# Mutating a minibinder against a Fic family protein

The target is a Fic family protein from Gammaproteobacteria.

Target sequence: MFPPPNELQSYLLNLKKTFLPCTYIRRENTLEAITIVHVELILIHPFREGNGRLSRLLADVMAVQAGFQPLDYESWTQHLEQYIAAIHAELNLNYEPMKYWVNEALKAN

Starting binder: RRRIPRRNADGRPSAELLRFFRRQFRRTFRRAARTSPPEMFRVFVELLASDPGGDPGRLALRVAREQ

Structure prediction before any mutation:
């Protein structure tokens, strides 16, 4: 279900203001920023289609901004149900499951 | 996926990294520009180009103008 377009734009720009550019020095801060931005972008579902691909592309840009390789999503593909459950955990403001999967994707560096 | 060299010896982003992002931006933006409200597409490009002086950000802006 889409929020109204004006609220959606404001929310995305607030994510930008809060977390971007992803130029954090410490890996842990980079991990947290990517985790929050990735899951929030998926959940607010700003596009009719391609939200997964778009959210991964932004995560890749963020990783490179911070000095890492683009993420490796193999573990998400292999554990798709757990990755999807991590998205839903954020509905209760629990980012720890998604942080685990982003860390797995970042470890391929 | 095999490693992409992030930087050359001089510290600049490698050609391989820039080619990777150029391909991804072109593929993604072509589809998003056709299927998304124009304002939402522009906002998303702003997120990708949050460091417009950096090579991925500059490249995202350039590819977006091609749409």
């Amino acid at each position: 279900m889409f929020p109204p377009p004006n609220e959606l734009q404001s929310y995305l720009l607030n994510l930008k203001k809060t977390f971007l550019p992803c130029t954090y020095i410490r890996r842990e801060n980079t991990l947290e920023a990517i985790t929050i931005v990735h899951v929030e972008l998926i959940l607010i579902h700003p596009f009719r289609e391609g939200n997964g691909r778009l959210s991964r592309l932004l995560a890749d840009v963020m990783a490179v901004q911070a000095g890492f390789q683009p993420l490796d999503y193999e573990s998400w593909t292999q554990h798709l149900e757990q990755y999807i459950a991590a998205i839903h955990a954020e509905l209760n403001l629990n980012y720890e499951p998604m942080k685990y999967w982003v860390n797995e994707a970042l470890k391929a560096n | 996926r095999r490693r992409i060299p992030r930087r050359n010896a001089d510290g600049r982003p490698s050609a391989e990294l820039l080619r990777f992002f150029r391909r991804q931006f072109r593929r993604t933006f072509r589809r998003a520009a056709r299927t998304s409200p124009p304002e939402m597409f522009r906002v998303f490009v702003e997120l990708l180009a949050s460091d417009p002086g950096g090579d991925p950000g500059r490249l995202a802006l350039r590819v977006a103008r091609e749409q």

All structures and outcomes here are computed rather than measured, and real binding may differ.

## F20H

Phe20, in the binder's first helix, rests against Pro70 in a target loop. With histidine in its place, engagement with the target likely fades sharply, and the starting design remains the baseline.

The variant cannot be placed reliably on the target, so its contacts are unknown. The smaller, more polar histidine may be a poor substitute for a phenyl ring lying against proline.

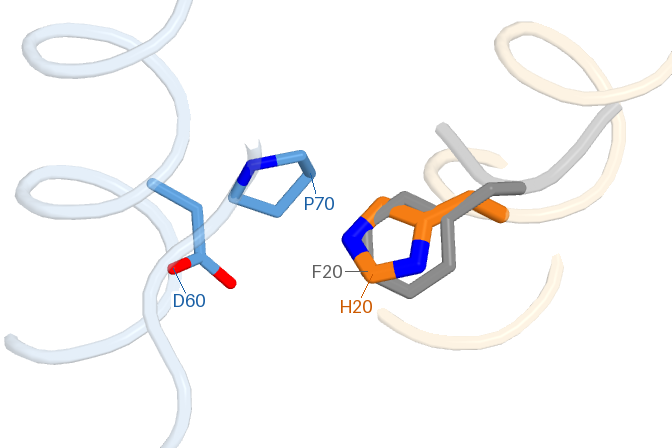
F20H near target Asp60 and Pro70, with the old side chain in gray, the new one in orange and target residues in blue. Only one of the repeated predictions is pictured each time, with dashes for its possible hydrogen bonds; the text goes by what most predictions agree on, which may be fewer bonds.

## S50E

Ser50, in the loop after the binder's second helix, touches target Leu20 and hydrogen-bonds to target Gln65. Against the baseline, the S50E variant loses heavily on predicted affinity and is set aside.

No dependable bound structure emerges. A long, charged glutamate probably fits badly where a small hydroxyl group makes a close polar contact beside a leucine.

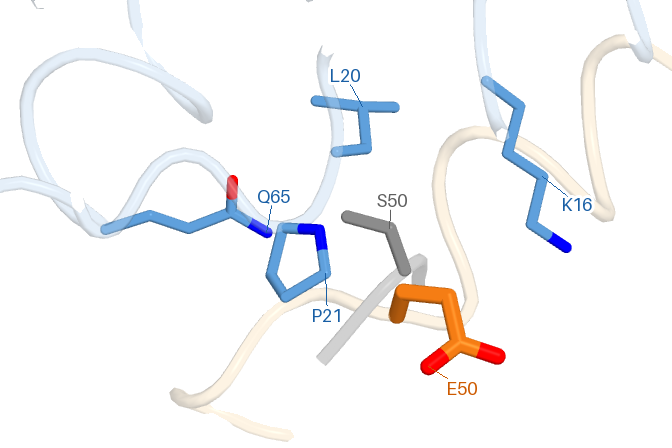
S50E with target Lys16, Leu20, Pro21 and Gln65.

## R6L

Arg6, in the binder's N-terminal loop, lies against target Gly67 and Phe68 and hydrogen-bonds to the Gly67 backbone. Leucine here probably makes a better binder, and R6L enters the baseline.

Leu6 gives up the hydrogen bond but keeps both neighbors. Elsewhere, binder Arg3 gains contact with target Asn109, and binder Arg31 with target Glu49. A nonpolar side chain may suit the surface around Phe68 well enough to outweigh the lost bond.

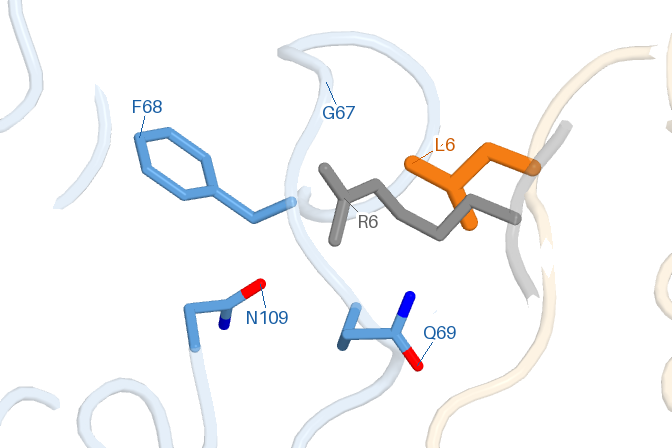
R6L with target Gly67, Phe68, Gln69 and Asn109.

## Q24F and L48W

Gln24, in the binder's first helix, only grazes target Leu57, while Leu48, in the second, sits against target Leu57, Leu58 and Val61. When both become aromatic, engagement is predicted to weaken greatly, and neither mutation is kept.

The modelled complex is too uncertain to show contacts. Tryptophan may overfill a space that leucine already occupies, but its effect cannot be separated from that of Phe24.

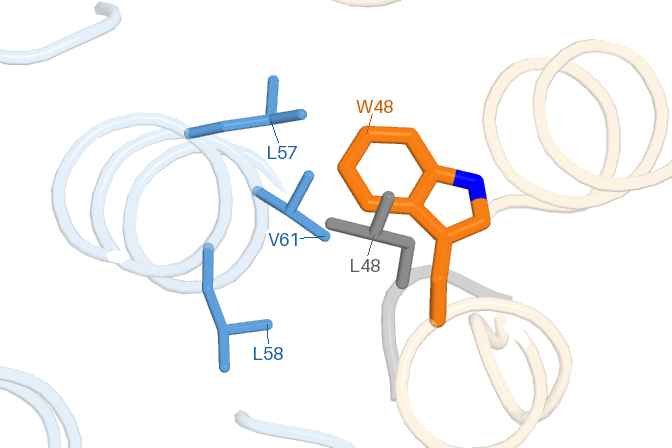
L48W with target Leu57, Leu58 and Val61.

## M40D

Met40, in the binder's second helix, nestles among target Leu8, Gln9, Leu12 and Phe47. The M40D variant falls far behind the baseline on predicted affinity, so methionine stays.

Asp40 retains only Phe47, and binder Arg3 parts from target Asn109. The likely cost is twofold: a shorter side chain covers less of this largely nonpolar patch, and a carboxylate must shed water with no positive partner to compensate.

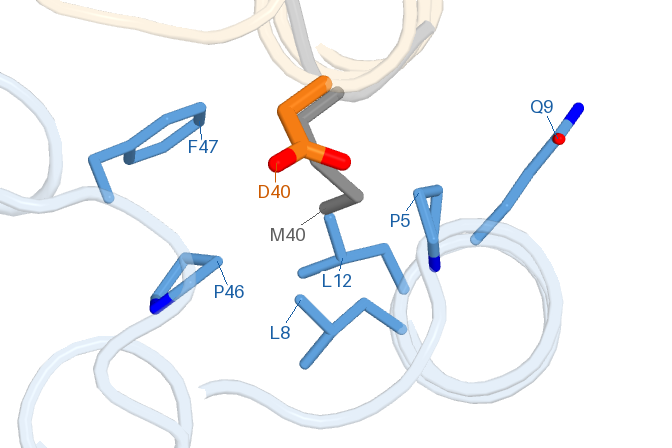
M40D with target Pro5, Leu8, Gln9, Leu12, Pro46 and Phe47.

## T35V and L48V

Thr35, at the end of the binder's first helix, touches target Glu49, and binder Leu48 meets target Leu57, Leu58 and Val61. Valine at both positions probably makes a much worse binder, and the baseline stands.

Val35 still touches Glu49, but Val48 scarcely reaches Leu58 and Val61. Nearby packing shifts: binder Phe44 picks up target Leu57 and Val61, while binder Phe25 loses Val61. Underfilling at position 48 is a plausible cause, although neither mutation is tested alone.

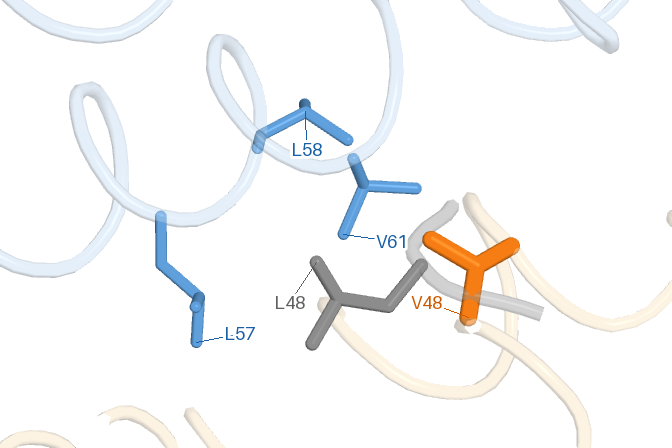
L48V with target Leu57, Leu58 and Val61.

## E46M

In the current baseline, Glu46 of the binder's second helix only brushes target Leu13 and Lys16. The E46M variant's engagement with the target likely drops steeply, and glutamate is retained.

Met46 hardly meets Lys16. Binder Arg31, Leu47 and Leu48 lose their packing against target Glu49, Leu58 and Leu57, respectively. Glu46 forms a salt bridge with Lys16 in the starting design, so its charge may help position the helix even when direct contact is slight.

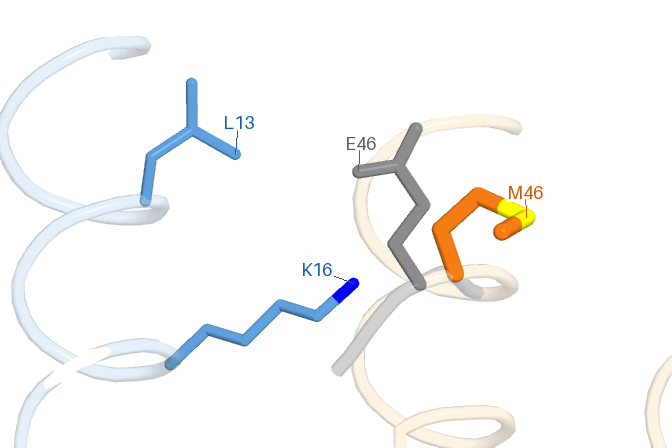
E46M with target Leu13 and Lys16.

## S50F

This mutation places phenylalanine at binder Ser50, the loop residue that contacts target Leu20 and hydrogen-bonds to Gln65. Against the baseline, the variant loses by a wide margin on computed affinity and is dropped.

Phe50 spreads over target Lys16, Leu20, Pro21 and Gln65, but the hydrogen bond is gone, and binder Met40 and Arg31 lose packing against target Leu12 and Glu49, respectively. Together with S50E, this suggests that serine's small size and hydroxyl matter more than added contact area.

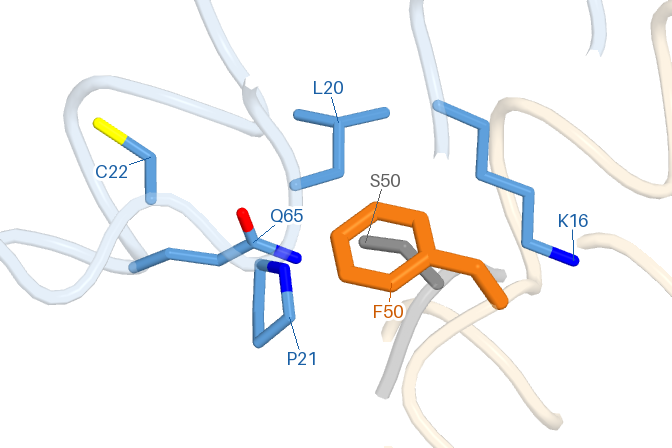
S50F with target Lys16, Leu20, Pro21, Cys22 and Gln65.

## R27L and R31S

In the binder's first helix, Arg27 lies near the like charge of target Arg53, and Arg31 forms a salt bridge with target Glu49. The double mutant is expected to be a far weaker binder, so both arginines stay.

Leu27 only skims Arg53, and Ser31 has no lasting target contact. Binder Met40 and Leu48 also lose some packing. Breaking the salt bridge may cost more than relieving the repulsion returns, though the two effects are not isolated.

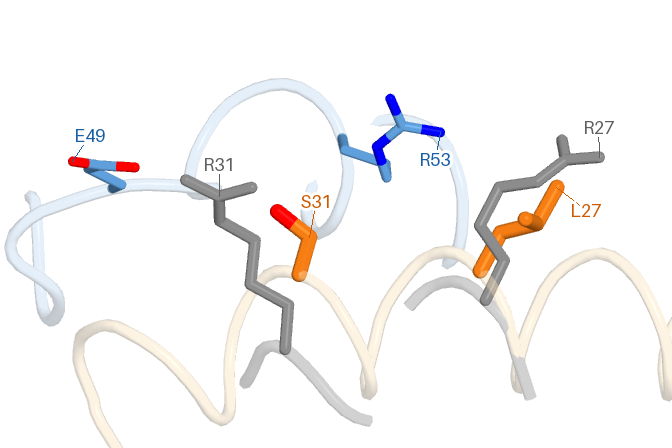
R27L and R31S with target Glu49 and Arg53.

## F44K and E46L

Phe44, in the binder's second helix, presses against target Phe47, Leu54 and Leu58, while binder Glu46 lightly touches target Leu13 and Lys16. With lysine and leucine in their places, engagement likely falls away markedly, and the baseline is unchanged.

The prediction settles on no trustworthy arrangement. Either mutation could be responsible, since one brings a charge into a hydrophobic cluster and the other removes the acid near Lys16.

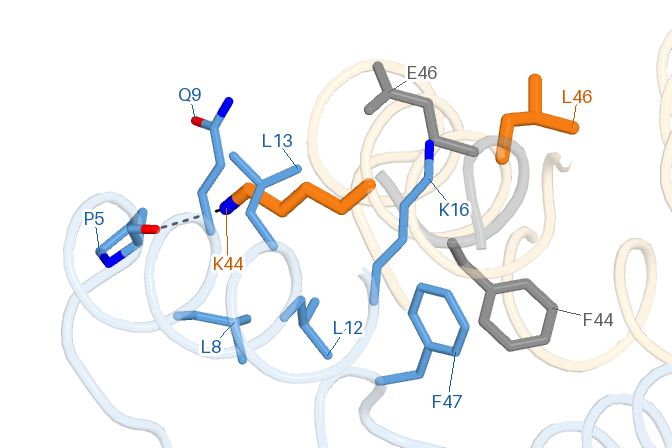
F44K and E46L with target Pro5, Leu8, Gln9, Leu12, Leu13, Lys16 and Phe47.

## A32L

Ala32, in the binder's first helix, touches target Leu54. Against the baseline, the A32L variant wins on predicted affinity, and the mutation is carried forward with R6L.

Leu32 keeps Leu54 and also reaches target Phe47. Binder Glu46 regains its salt bridge with target Lys16 and binder Pro56 meets target Val61, although binder Thr28 and Thr35 give up some contacts. Leucine probably fills hydrophobic space that a methyl group leaves open.

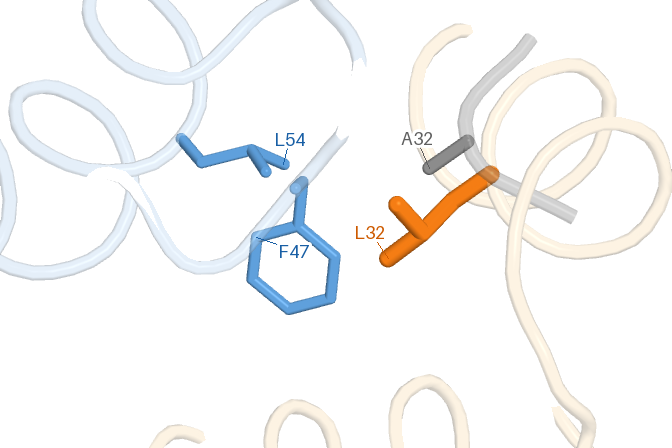
A32L with target Phe47 and Leu54.

## F44A and P56L

Binder Phe44 now shares target Phe47 and Leu54 with Leu32, while Pro56, in the binder's third helix, touches target Val61. F44A with P56L probably yields a better binder, and both join the baseline.

Ala44 contacts only Phe47, and Leu56 just grazes target Val61 and Val64. Binder Arg3 gains a hydrogen bond to the backbone of target Ala108, and binder Leu6 reaches target Gln69, but binder Leu47 and Leu48 lose some packing. The local contacts do not explain the gain, and neither mutation can take sole credit. One possibility is that alanine relieves crowding once Leu32 occupies the same patch.

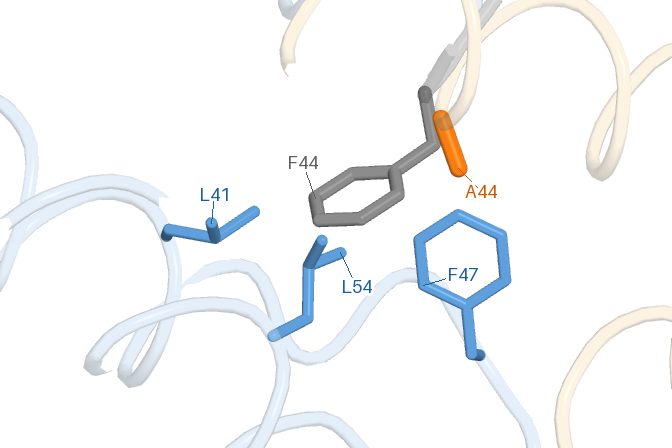
F44A with target Leu41, Phe47 and Leu54.

## R27W and L47Y

Binder Arg27 now lies against target Arg53, and Leu47, in the binder's second helix, contacts target Lys16 and Leu58. With tryptophan and tyrosine at these positions, engagement likely remains steady, and the pair is not adopted.

Trp27 keeps the Arg53 contact without the repulsion. Tyr47 adds target Leu12, Leu15 and Leu20 and hydrogen-bonds to the Leu12 backbone, but binder Glu46 loses its salt bridge with Lys16. The gains and losses may simply cancel.

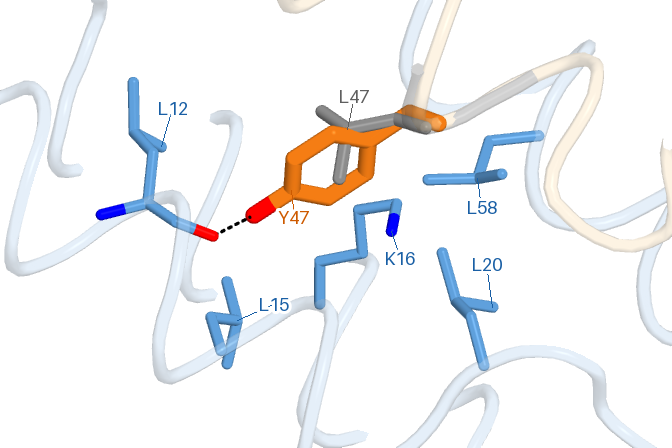
L47Y with target Leu12, Leu15, Lys16, Leu20 and Leu58.

## S36E

Ser36, in the loop between the binder's first two helices, touches target Phe47. The S36E variant roughly ties with the baseline on predicted affinity, so serine stays.

Glu36 keeps Phe47, leans on target Arg48 and hydrogen-bonds to its backbone. Binder Thr35 also bonds to Arg48, while binder Thr28 loses target Leu54. The new polar contacts may be worth little more than the bonds to water that they replace.

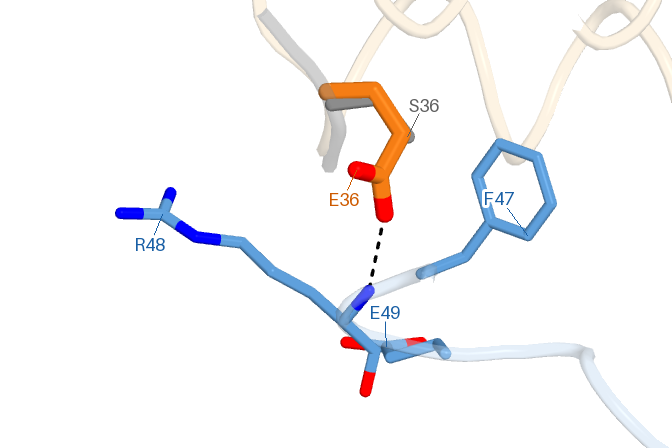
S36E with target Phe47, Arg48 and Glu49.

## M40V and E46D

Binder Met40 now contacts target Leu8, Gln9 and Phe47, and binder Glu46 touches target Leu13 and pairs with Lys16. Shortening both side chains probably gives a worse binder, and neither mutation is carried forward.

Val40 holds Leu8 and Phe47 but misses Gln9. Asp46 preserves the salt bridge but misses Leu13. Since each keeps its chemical class, reduced reach is a reasonable explanation, though it could matter at either position or both.

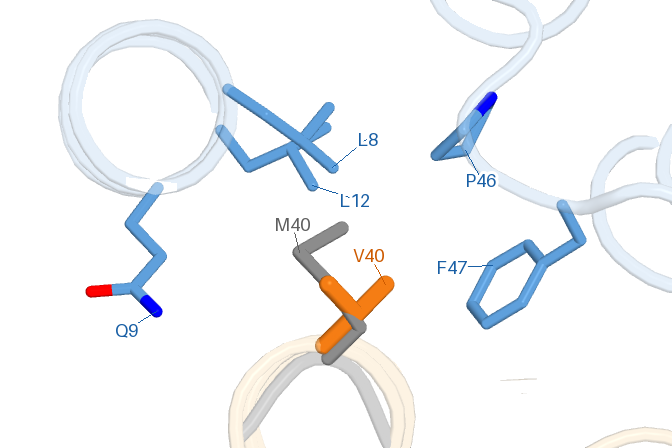
M40V with target Leu8, Gln9, Leu12, Pro46 and Phe47.

## P37D

Pro37, in the loop before the binder's second helix, makes no persistent contact with the target. The P37D variant's engagement is expected to stay about the same, and the baseline keeps proline.

Asp37 likewise finds no partner, and binder Glu39 loses its contact with target Gln9. The position probably lies too far from the target for this mutation to matter much.

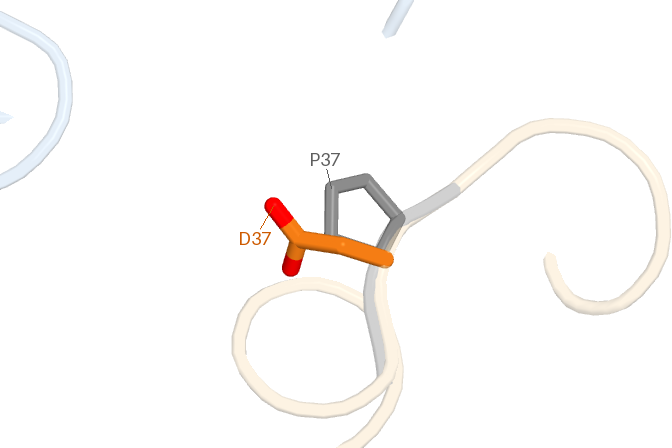
P37D, with no target residue close enough to be drawn.

## A44L

Ala44, in the binder's second helix, touches target Phe47. Against the baseline, the A44L variant loses on predicted affinity, and alanine is kept.

Leu44 adds contact with target Leu54, yet binder Glu46 loses its salt bridge with target Lys16, and binder Arg3 its hydrogen bond to target Ala108. This single mutation supports the inference that, with Leu32 present, extra bulk at position 44 disturbs how the binder sits.

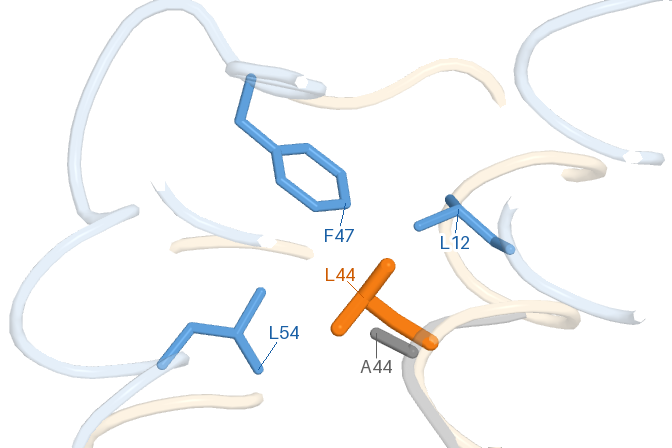
A44L with target Leu12, Phe47 and Leu54.

## The design with R6L, A32L, F44A and P56L

The best design of the series carries these four mutations. Its interface is modelled with confidence, and it is predicted to bind far better than the starting design.

Final binder: RRRIPLRNADGRPSAELLRFFRRQFRRTFRRLARTSPPEMFRVAVELLASDPGGDLGRLALRVAREQ

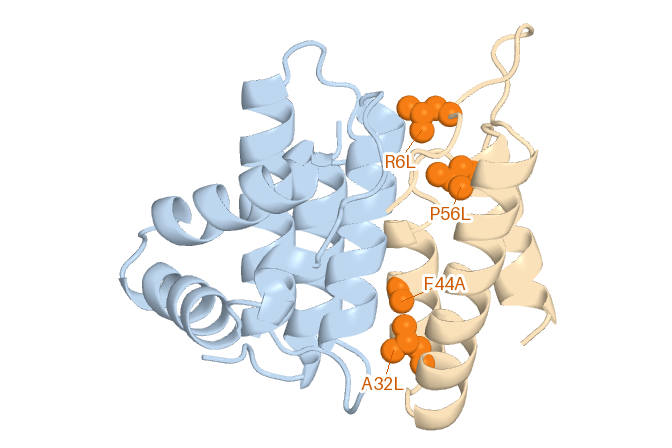
The whole final complex, with the target in pale blue, the binder in pale orange and the side chains that differ from the start as orange spheres.

## What this target wants from a binder

The predictions favor two helices that cover the target's hydrophobic surface with closely fitted side chains. Binder Phe21, Phe25, Thr28 and Leu48 lie along the target helix bearing Leu54, Leu57, Leu58 and Val61. Around target Phe47, the preferred binder combination is leucine at 32, a long nonpolar methionine at 40 and, in that setting, a small alanine at 44. The target loop from Gly67 to Pro70 favors binder leucine at 6 and phenylalanine at 20.

Polar partners frame this core. The predictions favor binder glutamate at 46 for target Lys16 and a compact serine at 50 for target Gln65. Arginine at 31, paired with target Glu49, also appears useful, though that evidence comes from a double mutation. Binder loop positions 36 and 37 accept acidic residues without predicted benefit.

The computed outcomes argue against charge in the hydrophobic patches, larger side chains at 50 and removal of the acid at 46. Paired mutations also suggest caution in enlarging or shrinking Leu48. Added contacts are a poor guide on their own, because a side chain that touches more of the target can still lower predicted affinity when interactions elsewhere give way.